# Redesigning a minibinder against regulatory protein zeste

The target is regulatory protein zeste from Petrolisthes, in a sequence that may represent a single domain.

Target sequence: MERTAPLSQTQRMALLNLIKERDSIVNNKSTAPVIIEAKKRTWEEIVVKFNALNPDQQPRSTKQLKRSYNHVKRKVKDEDREFKKKIKVTGGGCPPTAP

The starting design is a minibinder of 79 residues: SLSYEERAELLKAILRRLIEAAKEIGFDALVKVSKEILSEVEAGGMSEAELSLAERKARNLTGVARAVKADQEEDARNQ

A model of the two together, with the target as the first chain:
């Protein structure tokens, strides 16, 4: 969205740390109603804590942070795939920079 | 410029409005944090740095409430 700047590297790390602390709920695959509700409450907590860490930065909604997390997950998967291709081609030479 | 006391009174008013806005959109975590900040301001004894931080947090969280409300309105329109 043109109105919202991408998260900085520092902001992305802060988001990832908040998610890591709550990984078992955020990344739970269950569709049980109690888990869906727990995910909603967990994301609300992440949003509040994220914005409180950076009160001078543009405020971010739940949807915006979820999109940022999805982009990071996608980017990591793509980089891992390209890393594996480079290892296969180079025969295990000097490894590329990992994410 | 506003005095410390005037800033504290304005901040309490902002937080009370923020709490009501957060309740209206069902954002319970925001209600909780905003009430915690309000309680700190009401207790008094905040340093200048603490008051300044609380002011910046309240401004930011007001923006969070607006952004979440806008998301909810967008979602309702797309149903």
């Amino acid at each position: 969205m043109e109105r919202t700047a991408p998260l900085s590297q520092t902001q992305r790390m802060a988001l990832l740390n908040l998610i890591k602390e709550r990984d078992s709920i955020v990344n739970n695959k269950s569709t049980a109603p109690v888990i869906i509700e727990a995910k909603k409450r967990t994301w609300e907590e992440i949003v509040v804590k994220f914005n409180a860490l950076n009160p001078d930065q543009q405020p971010r909604s739940t949807k915006q942070l979820k999109r940022s997390y999805n982009h990071v997950k996608r980017k990591v998967k793509d980089e891992d795939r390209e890393f594996k291709k480079k290892i296969k081609v180079t025969g295990g030479g000097c490894p590329p920079t990992a994410p | 410029s506003l005095s410390y006391e005037e800033r504290a009174e304005l901040l309490k008013a902002i937080l009370r409005r923020l709490i009501e806005a957060a309740k209206e959109i069902g954002f319970d975590a925001l209600v909780k944090v905003s009430k915690e900040i309000l309680s700190e301001v009401e207790a008094g004894g905040m340093s200048e740095a603490e008051l300044s931080l609380a002011e910046r947090k309240a401004r930011n969280l007001t923006g969070v409430a607006r952004a979440v409300k806008a998301d909810q309105e967008e979602d309702a329109r797309n149903q």

The site spans a target helix bearing E44, V47, V48 and N51, the loop running through P55, D56, Q57, P59 and S61, and K63 in the next helix. The binder covers the target's valines with a loop and helix 2, and lays helix 3 along the target's loop.

All structures and binding outcomes here are computed, and none is measured in the lab. Each variant is built on the best design so far, called the parent, and compared with it. Residues belong to the binder unless marked as the target's.

## Variant 1: R56Q+D75Y

Under R56Q+D75Y, the interface is predicted to become much weaker. In the parent, these helix 3 residues form salt bridges, R56 with target D56 and D75 with target K63. The variant cannot be placed reliably on the target, possibly because both replacements are uncharged.

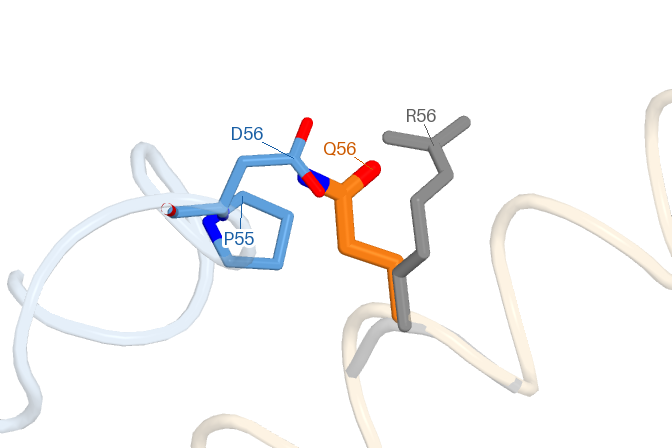
R56Q, laid onto the parent's pose near target P55 and D56, with the old side chain gray, the new one orange and target residues blue. Only one of the repeated predictions is pictured each time, with dashes for its possible hydrogen bonds; a bond that most other predictions lack is treated as absent in the text.

## Variant 2: G26K+A49P

G26K+A49P is expected to raise affinity, and this variant becomes the parent. In the loop, G26 only grazes target E44, while K26 grazes target R41 and E44. Position 49, in helix 3, has no lasting target contact before or after. Elsewhere, N60 gains a hydrogen bond to the backbone of target P55. Lysine may suit the nearby glutamate, or proline may steady the start of its helix, but neither change is tested alone.

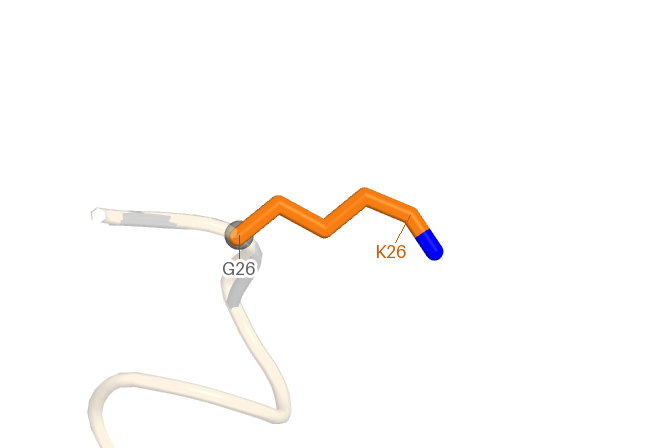
G26K, with no target residue near enough to draw.

## Variant 3: N60D+E74Q

The predicted effect of N60D+E74Q on binding is strongly unfavorable. From helix 3, the parent's N60 hydrogen-bonds to the backbone of target P55 and Q57, and E74 pairs with target K63. No dependable complex emerges for the variant. Aspartate lacks asparagine's hydrogen-bond donor and glutamine lacks glutamate's charge, so either loss could matter.

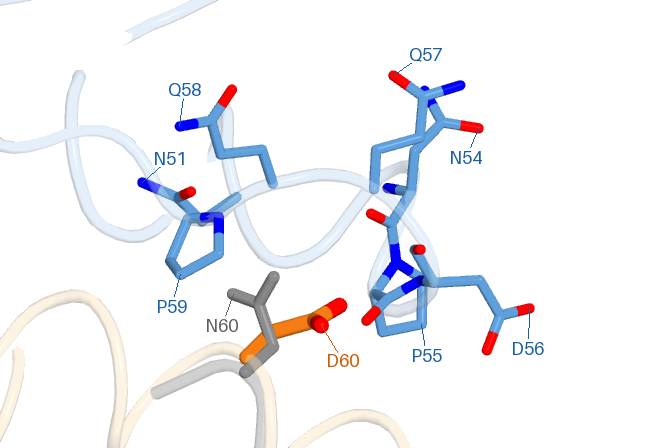
N60D, laid onto the parent's pose beside target N51 and N54 through P59.

## Variant 4: D28Y+V64W

With D28Y+V64W present, the binder's hold is predicted to loosen sharply. In the parent, D28 in helix 2 forms a salt bridge with target R41, and V64 in helix 3 rests against target N51 and P59. The variant's placement is uncertain. Tyrosine gives up the charge, and tryptophan may be too large for valine's space.

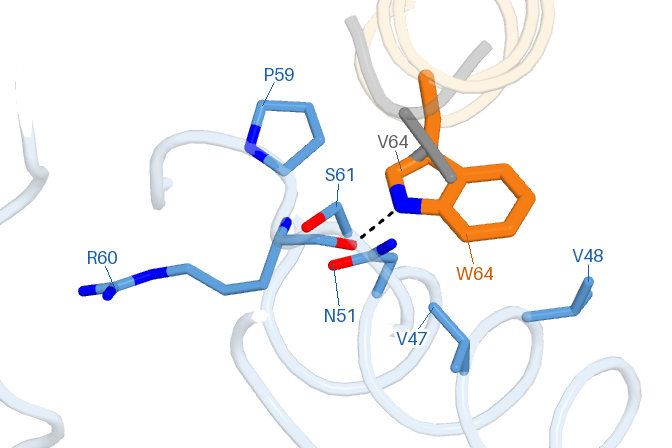
V64W among target V47, V48, N51, P59, R60 and S61.

## Variant 5: F27L+N60G

After F27L+N60G, the modelled interface is much less stable. The parent's loop residue F27 lies against target E44, V47 and V48, while N60 bonds to the target loop's backbone. The variant has no trustworthy binding geometry. Leucine offers less surface than phenylalanine, and glycine removes the amide and may destabilize helix 3.

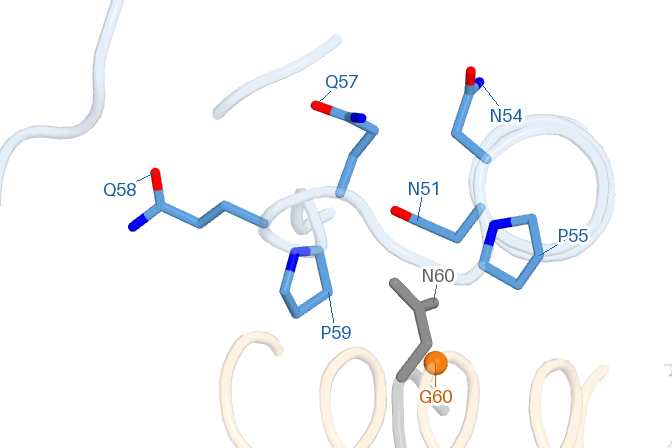
N60G near target N51, P55, Q57 and P59.

## Variant 6: G63A+V64I

Here G63A+V64I greatly lowers predicted binding. In the parent's helix 3, G63 just reaches target P59, and V64 sits against target N51 and P59. Each change adds only one carbon, yet the variant finds no convincing position. This suggests that the helix fits too closely here to accept the added bulk.

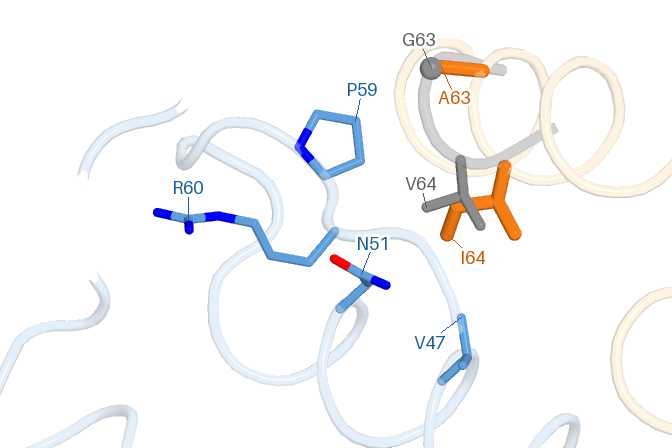
G63A+V64I with target V47, N51, P59 and R60.

## Variant 7: K57L+D71N

Under K57L+D71N, the computed interface becomes far weaker. Along the parent's helix 3, K57 leans on target P55, while D71 hydrogen-bonds to target S61 and touches target K63. The new contacts cannot be read with confidence. Losing a negative charge beside the target's lysine is a plausible cause, though leucine may contribute.

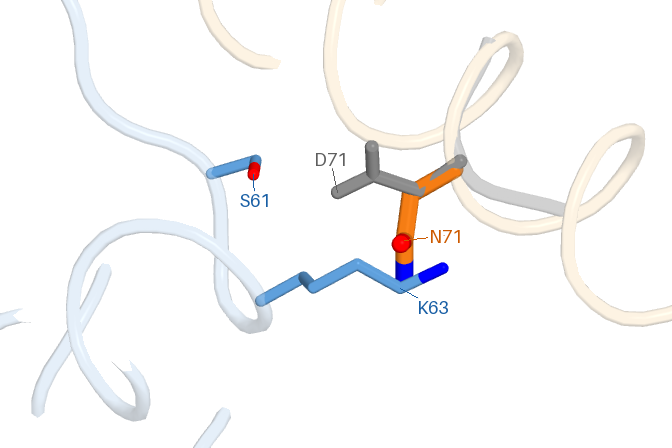
D71N, laid onto the parent's pose beside target S61 and K63.

## Variant 8: V33I+V68L

V33I+V68L is expected to lower affinity substantially. In helix 2, I33 keeps valine's contact with target V48. In helix 3, L68 gives up packing against target S61 and only brushes target T62. R56 gains packing against target D56, but F27 loses target V47, A29 loses target E44, and the bridge from D28 to target R41 breaks. The larger side chains may shift how the whole binder sits.

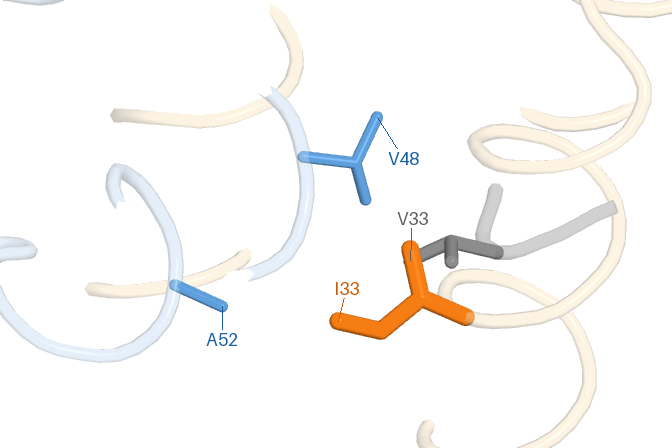
V33I beside target V48 and A52.

## Variant 9: F27W+D28F

The computed effect of F27W+D28F is strongly unfavorable. W27 retains the contacts with target E44, V47 and V48 and adds a hydrogen bond to the backbone of that glutamate. F28, however, merely skims target R41 and E44, and the salt bridge is gone.

Elsewhere, A29 picks up target E45 and N60 picks up target P59, but N60 loses its hydrogen bond to target P55 and A67 leaves target S61. The lost polar interactions may outweigh the gains.

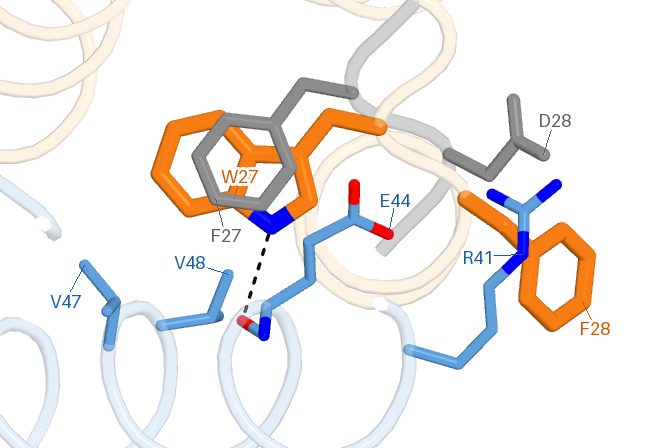
F27W+D28F with target R41, E44, V47 and V48.

## Variant 10: D28E+N60D

With D28E+N60D, the binder's predicted hold loosens greatly. The parent uses D28 to pair with target R41 and N60 to bond to the backbone of target P55 and Q57; the variant has no reliable placement. Since glutamate preserves the charge, suspicion falls on aspartate at 60, which cannot donate to backbone carbonyls. The extra length at 28 could also matter.

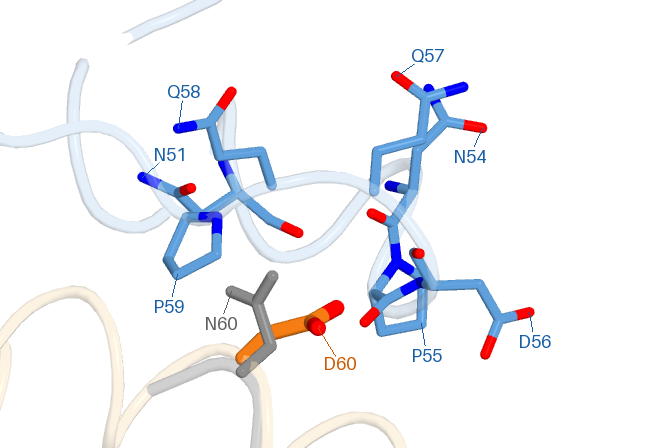
N60D, overlaid on the parent's pose with target N51 and N54 through P59.

## Variant 11: F27M+L30V

After F27M+L30V, the interface is predicted to be far less stable. In the parent, F27 and the helix 2 residue L30 meet at target V48, with F27 also covering target E44 and V47. How the variant would sit is unclear. Flexible methionine and shorter valine remain hydrophobic, but may cover this patch poorly.

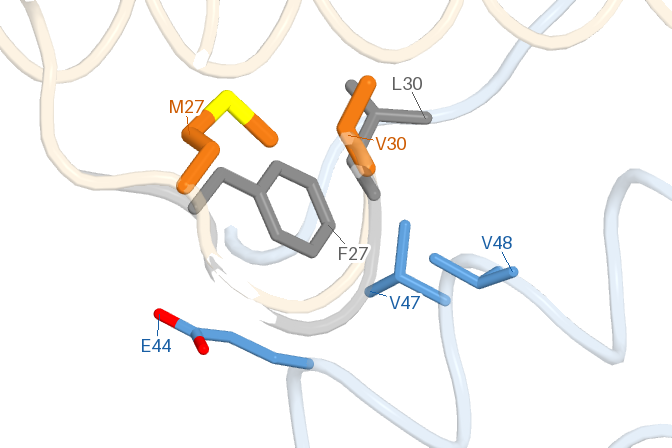
F27M+L30V, laid onto the parent's pose against target E44, V47 and V48.

## Variant 12: L10A+T62A

Here L10A+T62A keeps predicted binding about steady. Neither position 10 in helix 1 nor position 62 in helix 3 makes a persistent target contact, before or after, which probably explains the tolerance. The changes are not carried forward.

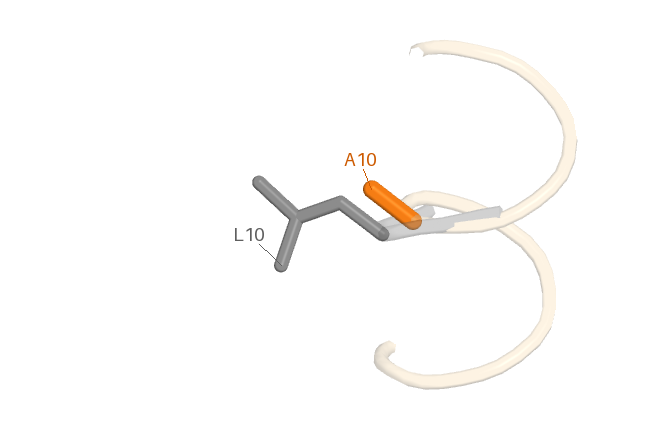
L10A, with no target residue close enough to show.

## Variant 13: R56H+V64I

Under R56H+V64I, the modelled interface becomes much weaker. The parent's R56 lies on target P55 and pairs with target D56, while V64 meets target N51 and P59. No credible bound arrangement results. Histidine, shorter and mostly neutral, is unlikely to keep the bridge. Isoleucine at 64 again accompanies a large loss, consistent with crowding, though it is not tested alone.

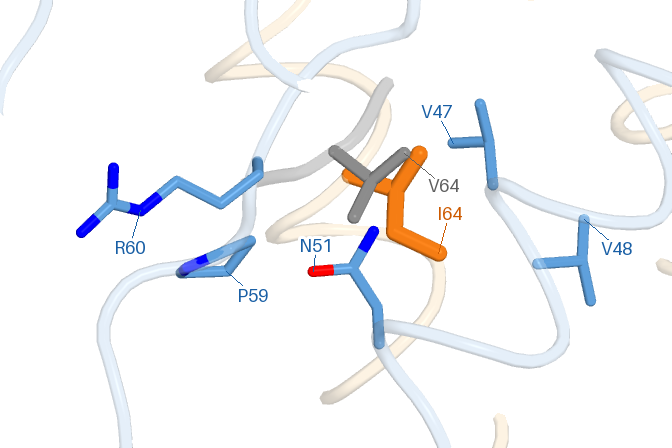
V64I among target V47, V48, N51, P59 and R60.

## Variant 14: N60H+D75Y

N60H+D75Y is expected to lower affinity steeply. The changes replace the amide that bonds to target P55 and Q57 and an acid that pairs with target K63, and the variant's position is left in doubt. Histidine can donate a hydrogen bond, but its ring may not fit where asparagine does.

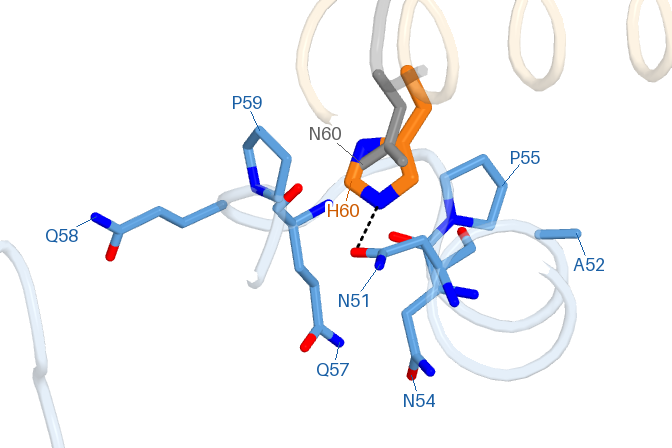
N60H near target N51, A52, P55, Q57 and P59.

## Variant 15: A29N+D71W

The predicted effect of A29N+D71W is highly unfavorable. In the parent, A29 in helix 2 sits against target E44, and D71 engages target S61 and K63. The variant yields no well-defined complex. Both replacements are larger and may crowd the interface, and tryptophan also removes a charge that suits the target's lysine.

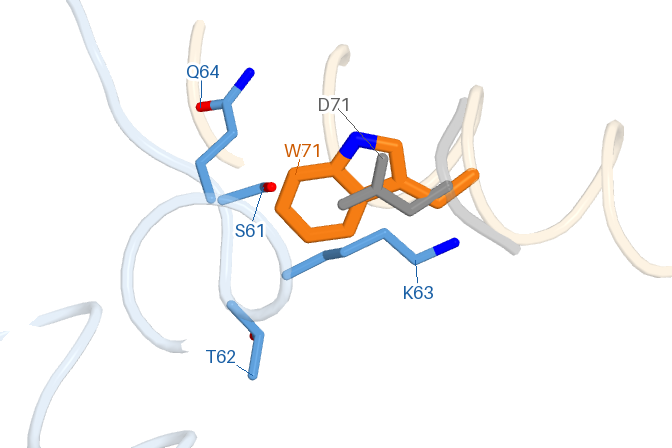
D71W, laid onto the parent's pose beside target S61, T62, K63 and Q64.

## Variant 16: K26E+L53V

With K26E+L53V present, the binder's hold is expected to loosen. K26 lightly touches target R41 and E44, whereas E26 brushes only the latter. In helix 3, V53 loses leucine's glancing contact with target P55. Repulsion between the glutamates is possible, but such faint contacts do not settle the cause.

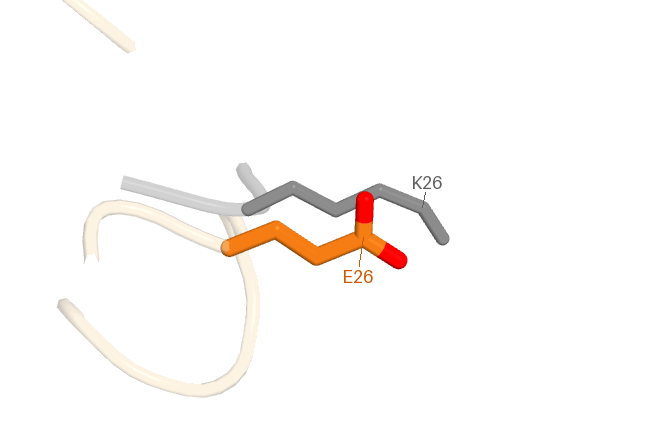
K26E, with no target residue within drawing range.

## Variant 17: E5S+K57V

After E5S+K57V, the modelled interface is more stable, and this variant becomes the parent. Position 5 in helix 1 has no sustained target contact in either form. V57 keeps lysine's contact with target P55 and adds target A52. N60 gains packing against target P59, while A67 loses target S61. A compact nonpolar side chain plausibly suits the target's alanine and proline, although E5S may contribute. The earlier loss with leucine at 57 could reflect its different shape or the accompanying D71N.

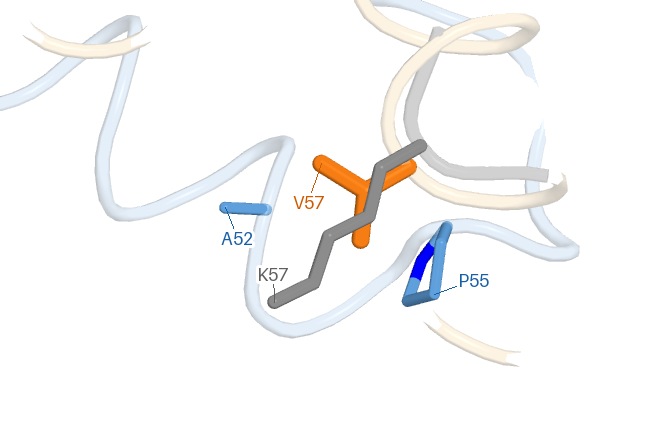
K57V beside target A52 and P55.

## Variant 18: V33A+L61F

Here V33A+L61F raises predicted binding, and both changes are kept. In helix 3, L61 scarcely reaches target V48, N51 and A52, whereas F61 packs against them all. Meanwhile, A33 retains only a trace of valine's contact with target V48. The ring may fill underused space, perhaps with alanine making room, but the two effects cannot be separated.

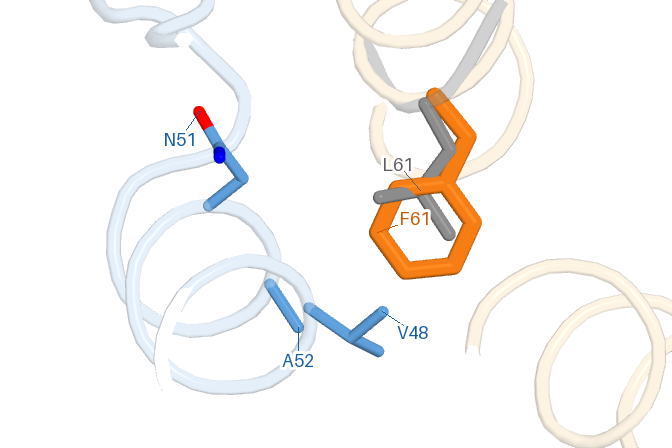
L61F against target V48, N51 and A52.

## The resulting design

Variant 18 is the best design overall, with predicted binding far better than the start. It carries E5S+G26K+V33A+A49P+K57V+L61F.

Final sequence: SLSYSERAELLKAILRRLIEAAKEIKFDALVKASKEILSEVEAGGMSEPELSLAERVARNFTGVARAVKADQEEDARNQ

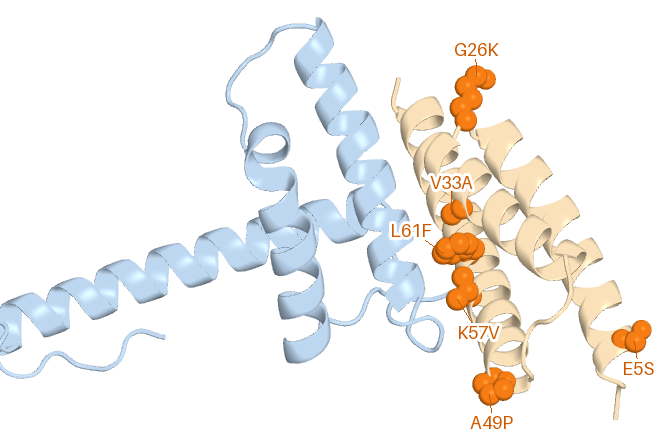
The final complex, with the target pale blue, the binder pale orange and side chains that differ from the start as orange spheres.

## What this target wants from a binder

On the target helix around V48, the predictions favor hydrophobic cover from F27, L30 and F61, with small A29 beside target E44. Along the target loop, they favor valine at 57 against target P55, asparagine at 60 for backbone hydrogen bonds, and compact residues at G63, V64 and V68.

Around this center, they favor complementary charges: D28 for target R41, R56 for target D56, and D71 and D75 near target K63, with D71 also bonding to target S61.

They disfavor replacing N60, neutralizing those charges, trimming F27 and L30, or enlarging positions 63, 64 and 68. Because changes come in pairs, each single-position preference is an inference. The predicted gains come from variants that leave the hydrogen-bonding and salt-bridging residues unchanged and adjust the positions around them.